# Designing a minibinder for ribosomal protein uL24

The target is uL24, a protein of the large ribosomal subunit of Legionella pneumophila. The binding site lies mostly on its strands and takes in some neighbouring loops. It offers a hydrophobic patch of isoleucine, alanine, valine and proline beside an aspartate, and another where isoleucines sit among lysine and arginine side chains.

Target sequence: MKRIKSGDEVIVIAGKSKGHIGKVLRVIDDAVVVEGGNLIKKHIKPNPQKPENKGGIITREAPLHVSNVAHYNPVTKKADKVGFKYLESNGVSKKVRYYKSNNEIIDRI

The starting binder, a helical protein of 88 residues: DDMERLFRFLRRVERALAEAERRGTRESYFRALRAFGALLREVRRVFGDDEFTRAWFDAEGFGRRSLSVRLFRYIVDQLRIILEIIRQ

In silico complex, binder last:
Amino acid sequence: MKRIKSGDEVIVIAGKSKGHIGKVLRVIDDAVVVEGGNLIKKHIKPNPQKPENKGGIITREAPLHVSNVAHYNPVTKKADKVGFKYLESNGVSKKVRYYKSNNEIIDRI
Amino acid sequence: DDMERLFRFLRRVERALAEAERRGTRESYFRALRAFGALLREVRRVFGDDEFTRAWFDAEGFGRRSLSVRLFRYIVDQLRIILEIIRQ
């Protein structure tokens, strides 16, 4: 089971986006893409020879290394670590992630 | 023109990366990295050494780590999208 999955709420703990809180959009091996995190902007000038091209701004989230993000605990409002444990429901044992600071379950059962 | 030349470099990267994905050898991966280096140099020539250019190609947070093939593919795909938008 991976510690960080798409949809997780994370906080950037190092780099130019340090302090940003957002949802993980994608996990690519040791990299994560965080919504609104590590934004790159490029201003595009209008091209007078293409009237439909009015210019604009390209904005993209660049990947971040997993070591530069941590889980964000919405109750404590702080970066947190996650642990793994098993929950039993109807005789079925399911491995879930939990916030270590307050033992709240992250995964939906 | 500059955009046509950029797309020639991009296609070279995409072909080399596809070969690296198929073969899985160090040699094919290094060929893809060399093609990518040439593309980066051409991007800097056309757009300058601005924060946009550096941000896509800096290893922020990655240190001196090699890119995985999957991450390399993602970066190349993102660059194609951006260059296609700029070309329009």

At the first patch, binder residues F62, L71 and Y74 together cover target I28, A31, V33 and P63, while binder S68 and R70 hold target D29. At the second, binder F47, D50, F52, A55 and W56 gather around target I40 and K42, and binder I82, I85 and I86 reach target I44, I58 and R60.

Every structure and binding outcome here comes from computation, not from experiment. Each variant is built on the best design so far, called the incumbent, and its changes are kept only if it beats that design. All changes are to the binder.

1. According to the prediction, S68V with Y74G makes the binder far worse at holding the target. Loop residue S68 hydrogen-bonds to target D29, and Y74 on helix 4 lies against target R26, I28, V33 and P63. Valine has no hydroxyl and glycine no side chain, so either loss could explain why the variant finds no reliable binding position.

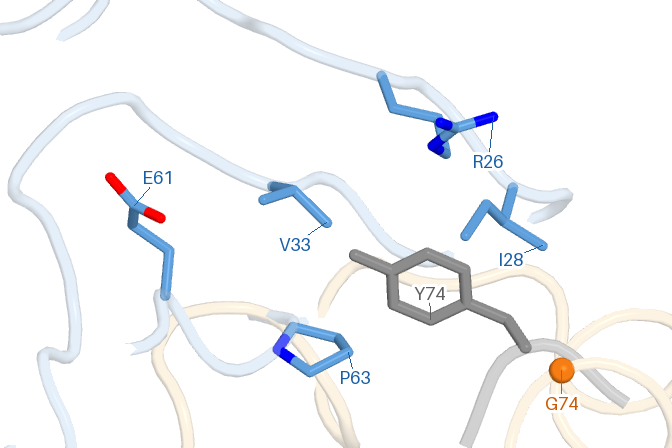
Y74G laid onto the earlier design's pose near target R26, I28, V33 and P63, with the old side chain gray, the new residue orange and target residues blue. Here and below, any dashes link polar atoms that lie close in one sampled model; a bond that most other predictions lack is treated as absent in the text.

2. The A55V, F62R and I85E variant is expected to bind less tightly than the incumbent. On helix 3, V55 still meets target I40, but R62 gives up the phenylalanine's contacts with target A31, L64 and H65. On helix 4, E85 keeps target I58 and adds a salt bridge to target R60. The lost ring plausibly outweighs that gain, though the changes are not separated.

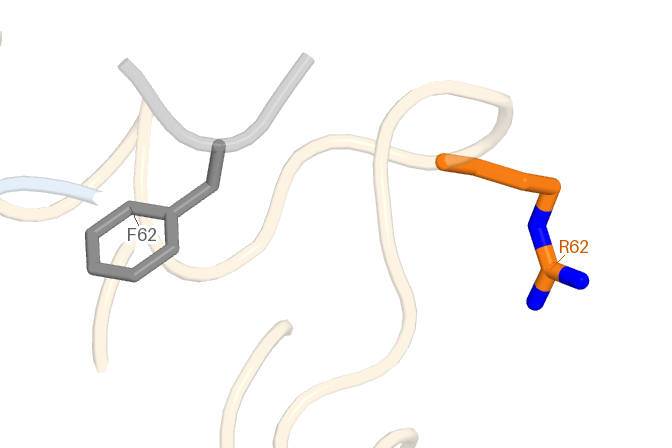
F62R, with the old binder laid onto the new pose and no target residue near enough to draw.

3. Set against the incumbent, the E60V, R65M and L71F variant is a much weaker binder in the model. Binder E60 and R65, on helix 3, make little or no contact, whereas L71 on helix 4 nestles against target I28, A31 and P63. The variant cannot be placed with confidence. One possibility is that phenylalanine is too bulky for the leucine's space.

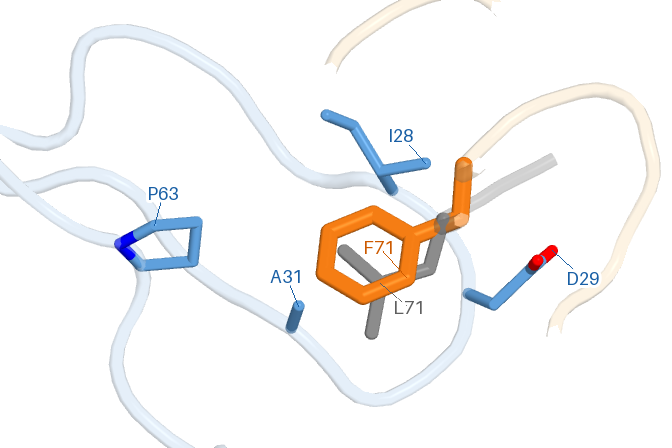
L71F beside target I28, D29, A31 and P63.

4. Swapping in A55L, E60S and I86Y is predicted to leave a weaker binder. L55 still touches target I40, and binder position 60 stays peripheral. Near the end of helix 4, Y86 keeps target I44 but trades target I58 for K42, while binder I85 picks up target I44. The larger side chains may fit less comfortably, but the contacts show no clear culprit.

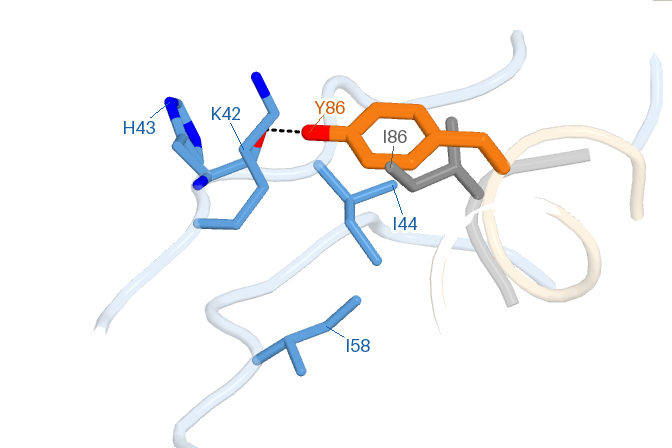
I86Y with target K42, H43, I44 and I58.

5. The Y74E variant is computed to bind the target far worse. Without the tyrosine spanning target R26, I28, V33 and P63, no dependable complex emerges. Glutamate might seem a good partner for target R26, but the rest of this surface is nonpolar and probably disfavors a charge in place of a broad ring.

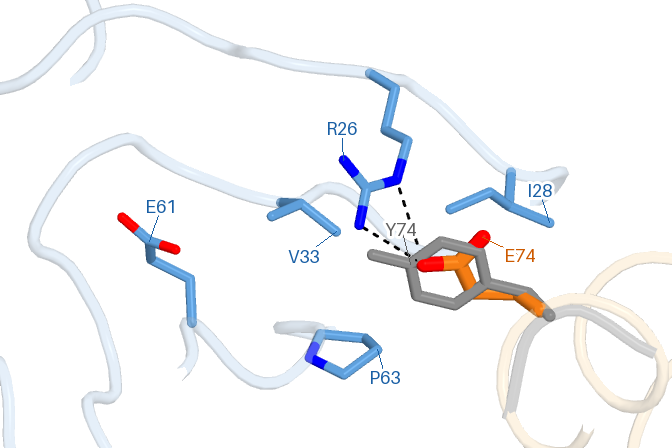
Y74E with target R26, I28, V33 and P63.

6. In the prediction, G61A with Q78E makes the binder better at holding the target. Q78 on helix 4 only grazes target R60, whereas E78 forms a salt bridge with it. Binder D58 also pairs with target K16, and binder R70 settles against target I28. A61, like the glycine, makes no lasting contact, though alanine may steady helix 3. Either change could contribute, and both carry forward.

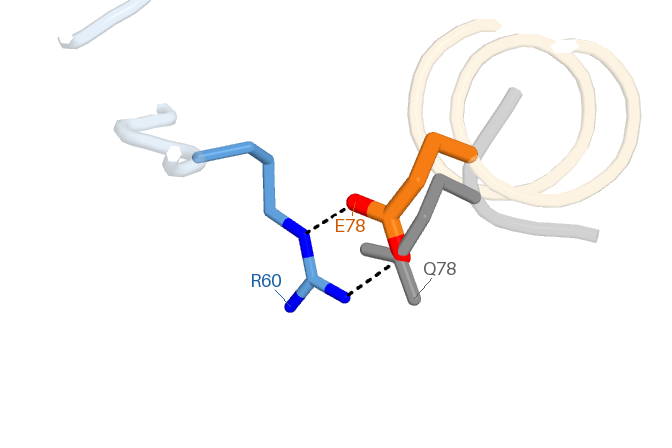
Q78E next to target R60.

7. The R15V, F62M and I81A variant is expected to bind about as well as the incumbent. Position 15 on helix 1 stays off the interface, and A81 loses only a glancing touch on target R60. M62 keeps target P63 and L64 but drops A31 and H65, and binder R70 leaves target I28. Methionine may be a passable hydrophobic substitute, but none of these changes is kept.

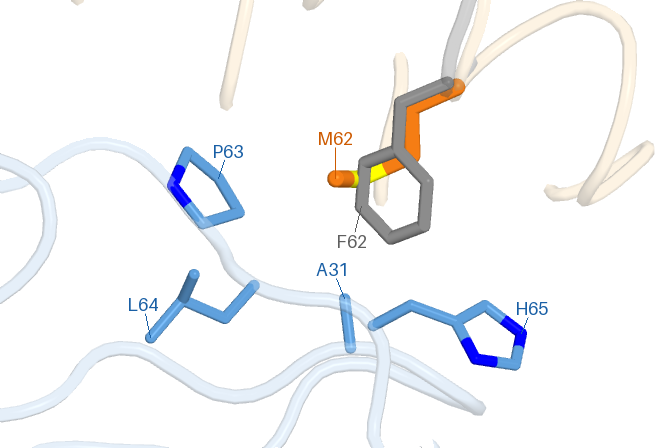
F62M among target A31, P63, L64 and H65.

8. Compared with the incumbent, the I82V variant is a stronger predicted binder. The shorter side chain on helix 4 keeps target I58 and releases target R60, while binder I86 gains contact with target I58. Binder D58 loses its bridge to target K16, and binder R70 its packing against target D29. These shifts do not readily explain the gain. V82 joins the incumbent.

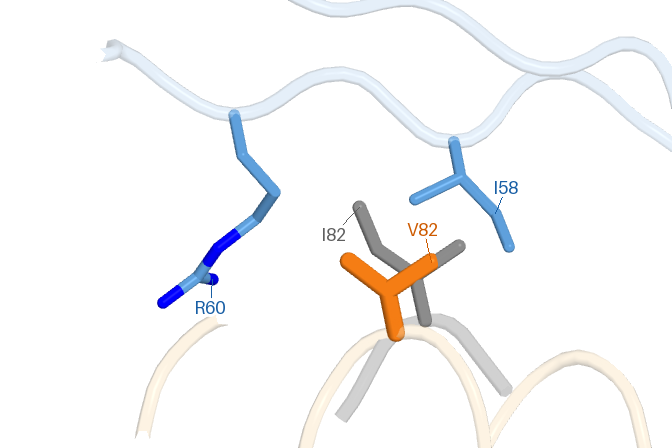
I82V with target I58 and R60.

9. Introducing D50Q and W56A leaves a far weaker binder in the model. Loop residue D50 loses its salt bridge to target K42, and alanine on helix 3 cannot reach target I40 as tryptophan does. Binder R54 also ends up near target K16, putting like charges together. Removing two holds on the same strand is the likely cost.

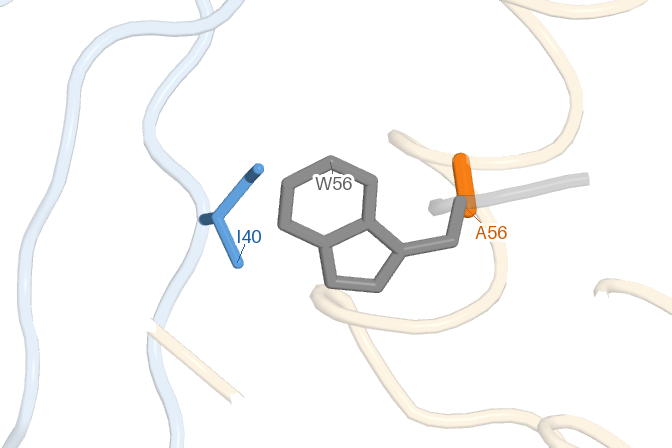
W56A near target I40.

10. The Y74L variant is predicted to bind much worse. Leucine touches the same target residues as tyrosine, R26, I28, V33 and P63, yet binder F47 loses target K42 and binder Q88 loses its backbone hydrogen bond to target N53. Perhaps the ring helps seat the whole binder in a way that a smaller hydrophobic group cannot.

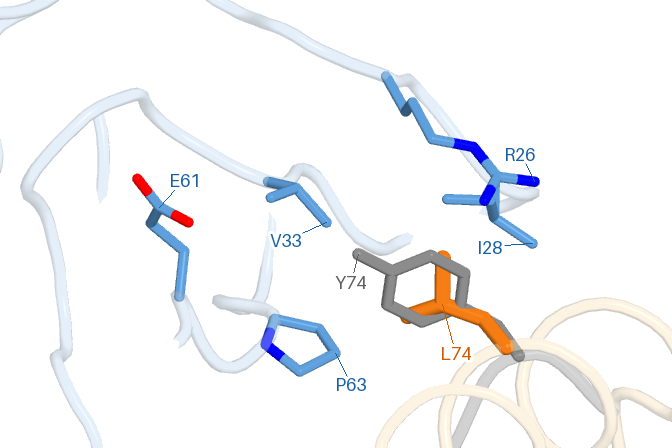
Y74L beside target R26, I28, V33 and P63.

11. According to the model, F47Y with S68T makes the binder worse at holding the target. Y47 on helix 2 still rests on target K42, T68 retains the hydrogen bond to target D29, and binder R70 regains packing there. The contacts leave the decline unexplained, so even conservative changes deserve caution.

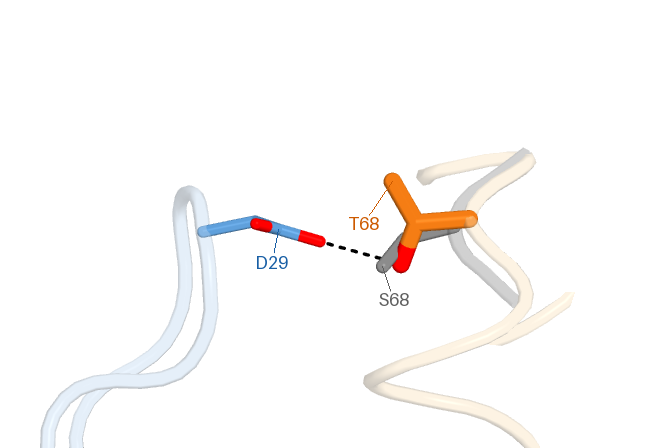
S68T next to target D29.

12. The W56I variant is expected to bind less tightly than the incumbent. Isoleucine fails to hold target I40, and binder F52 loses that contact too. Binder I86 shifts from target I58 to K42, and binder Q88 lets go of target N53. Tryptophan's reach appears to matter, since neither alanine nor isoleucine maintains its contact.

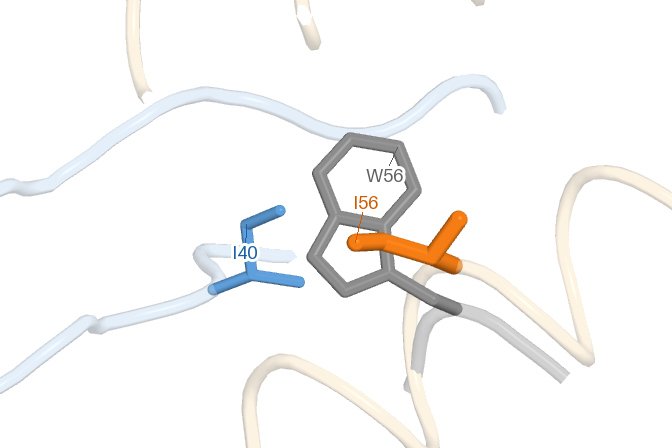
W56I near target I40.

13. Set against the incumbent, the E60H, V82F and I85M variant is computed to be a stronger binder. Where V82 meets only target I58, F82 spreads across target I40, K42, I58 and R60. M85 stays on target I58, and H60 makes no persistent contact. Binder E78 adds packing against target R60, binder I86 moves from target I58 to K42, and the bridge from binder D50 to target K42 disappears. The ring is the likeliest contributor, as it can lie against both isoleucines and the hydrocarbon stems of lysine and arginine, but it is not tested alone. All three changes carry forward.

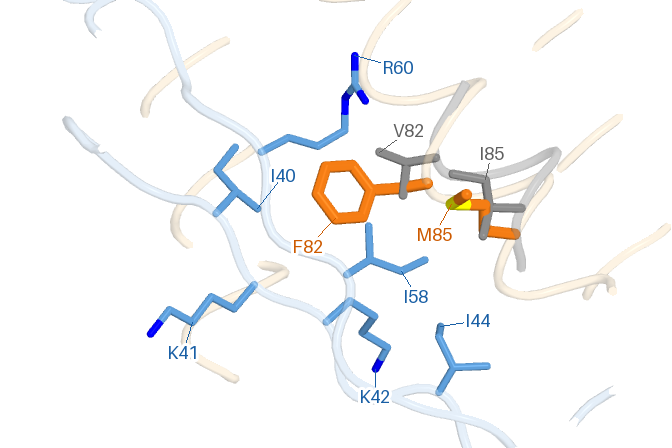
V82F and I85M with target I40, K42, I44, I58 and R60.

14. Swapping in S68R and I81E is predicted to leave a far weaker binder. R68 still touches target D29 but lacks serine's hydrogen bond. E81 exchanges packing against target R60 for a salt bridge, and binder D50 pairs with target K42 again. Meanwhile, binder R70 and E78 lose their packing against target I28 and R60, respectively. The extra charge pairs apparently cannot make up for a poorer fit.

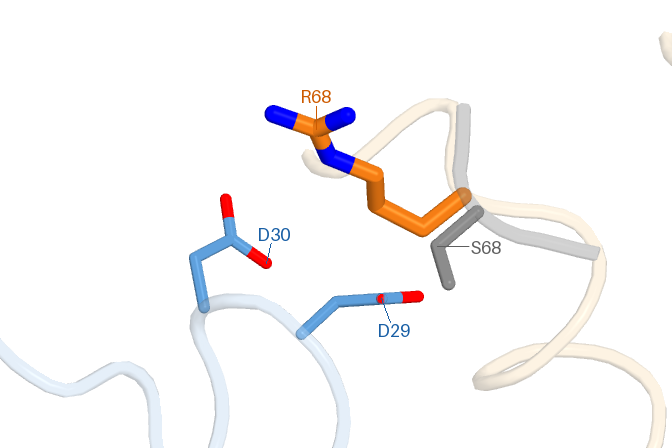
S68R beside target D29 and D30.

15. The F62H, Y74H and M85D variant binds far worse in the model. The incumbent's F62 and Y74 cover the patch around target P63, and M85 rests on target I58. All three positions become more polar, and no trustworthy arrangement is found. Lost hydrophobic contact is a reasonable explanation, though each change's share is unknown.

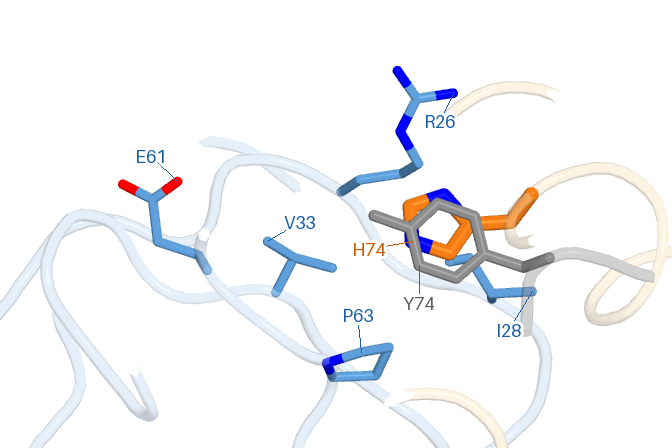
Y74H with target R26, I28, V33 and P63.

16. By the prediction, E78Q with F82I makes the binder worse at holding the target. Q78 offers target R60 a hydrogen bond in place of a salt bridge and packing. I82 keeps target I58 and R60 but misses I40 and K42. Both losses may matter, even though binder D50 recovers its bridge to target K42.

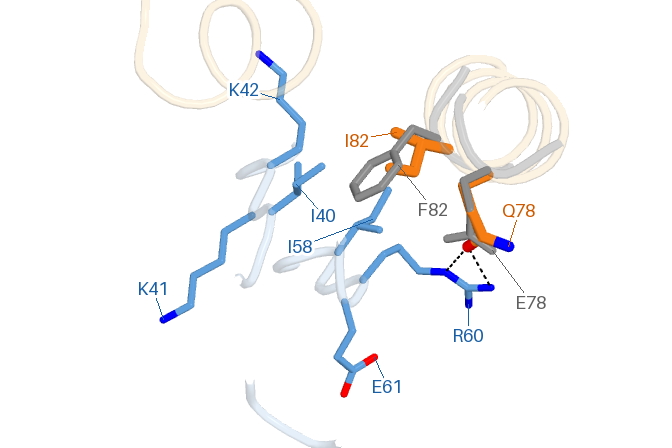
F82I and E78Q with target I40, K42, I58 and R60.

17. The F62Y variant is expected to bind less tightly than the incumbent. Tyrosine gains a hydrogen bond to the backbone of target D30 and keeps target A31 and H65, but loses P63 and L64. Among other shifts, binder R70 leaves target I28 and binder E78 loses packing against target R60. Accommodating the hydroxyl seems to pull the ring from a better position.

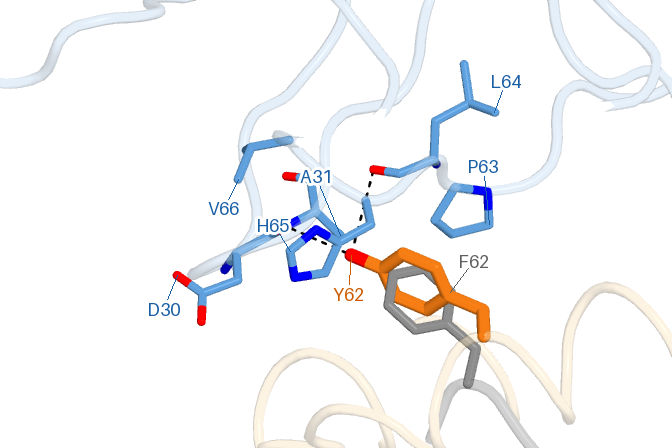
F62Y among target D30, A31, P63, L64 and H65.

18. Next to the incumbent, the F52M and F62I variant is a much weaker predicted binder. On helix 3, M52 keeps target K42 but loses I40, and I62 merely brushes target P63, L64 and H65. Binder R65 finds target H65 and S67, while binder R70, E78 and I81 all lose packing. Removing both rings probably loosens the hold on both patches.

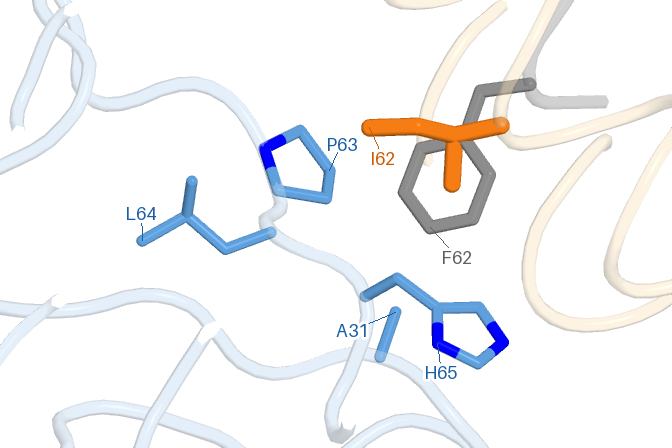
F62I with target A31, P63, L64 and H65.

19. Bringing in A55L, E78N and F82L is predicted to leave a far weaker binder. Leucine adds bulk beside target I40, asparagine cannot form the salt bridge to target R60, and position 82 loses the ring that spans target I40, K42, I58 and R60. With no reliable structure for the variant, the cause remains uncertain.

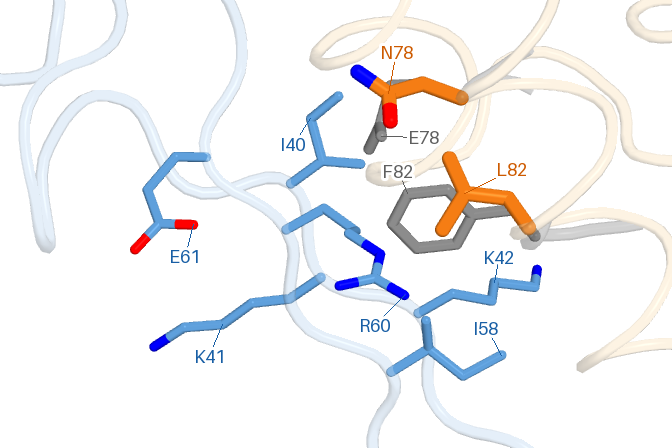
F82L and E78N near target I40, K42, I58 and R60.

The best design overall is variant 13, which carries E60H, G61A, Q78E, I82F and I85M relative to the start. It is predicted to bind far better than the starting design, and its interface is modelled with confidence.

Final sequence: DDMERLFRFLRRVERALAEAERRGTRESYFRALRAFGALLREVRRVFGDDEFTRAWFDAHAFGRRSLSVRLFRYIVDELRIFLEMIRQ

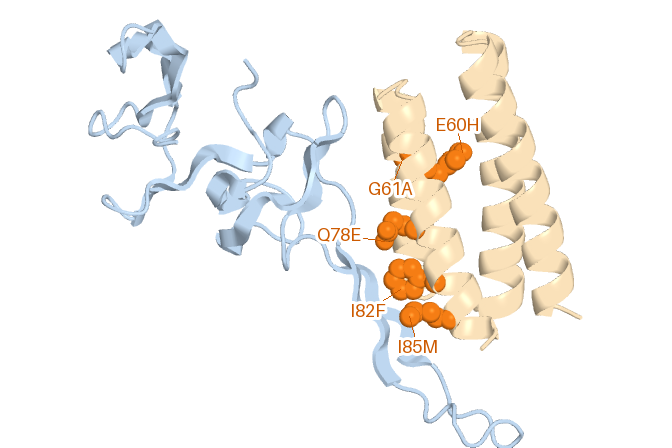
The final complex, with the target pale blue, the binder pale orange and side chains that differ from the start as orange spheres.

The predictions favor aromatic coverage of both hydrophobic patches. Around target I28 and P63, that means tyrosine at binder position 74, where glutamate and leucine each cost heavily, and phenylalanine at 62, with L71 alongside. Methionine at 62 appears tolerable, while tyrosine fares worse. Around target I40, K42 and I58, the preference is for binder W56 and, on evidence from combined changes, F52 and F82, supported by a small A55 and hydrophobic residues at 85 and 86. Size alone does not explain position 82, since valine also beats isoleucine.

The favored polar contacts are binder S68 and R70 with target D29, and binder E78 with target R60. The predictions argue against shrinking the rings at binder positions 56 and 74, placing charges on the nonpolar patches, or giving up good packing for an extra hydrogen bond or salt bridge.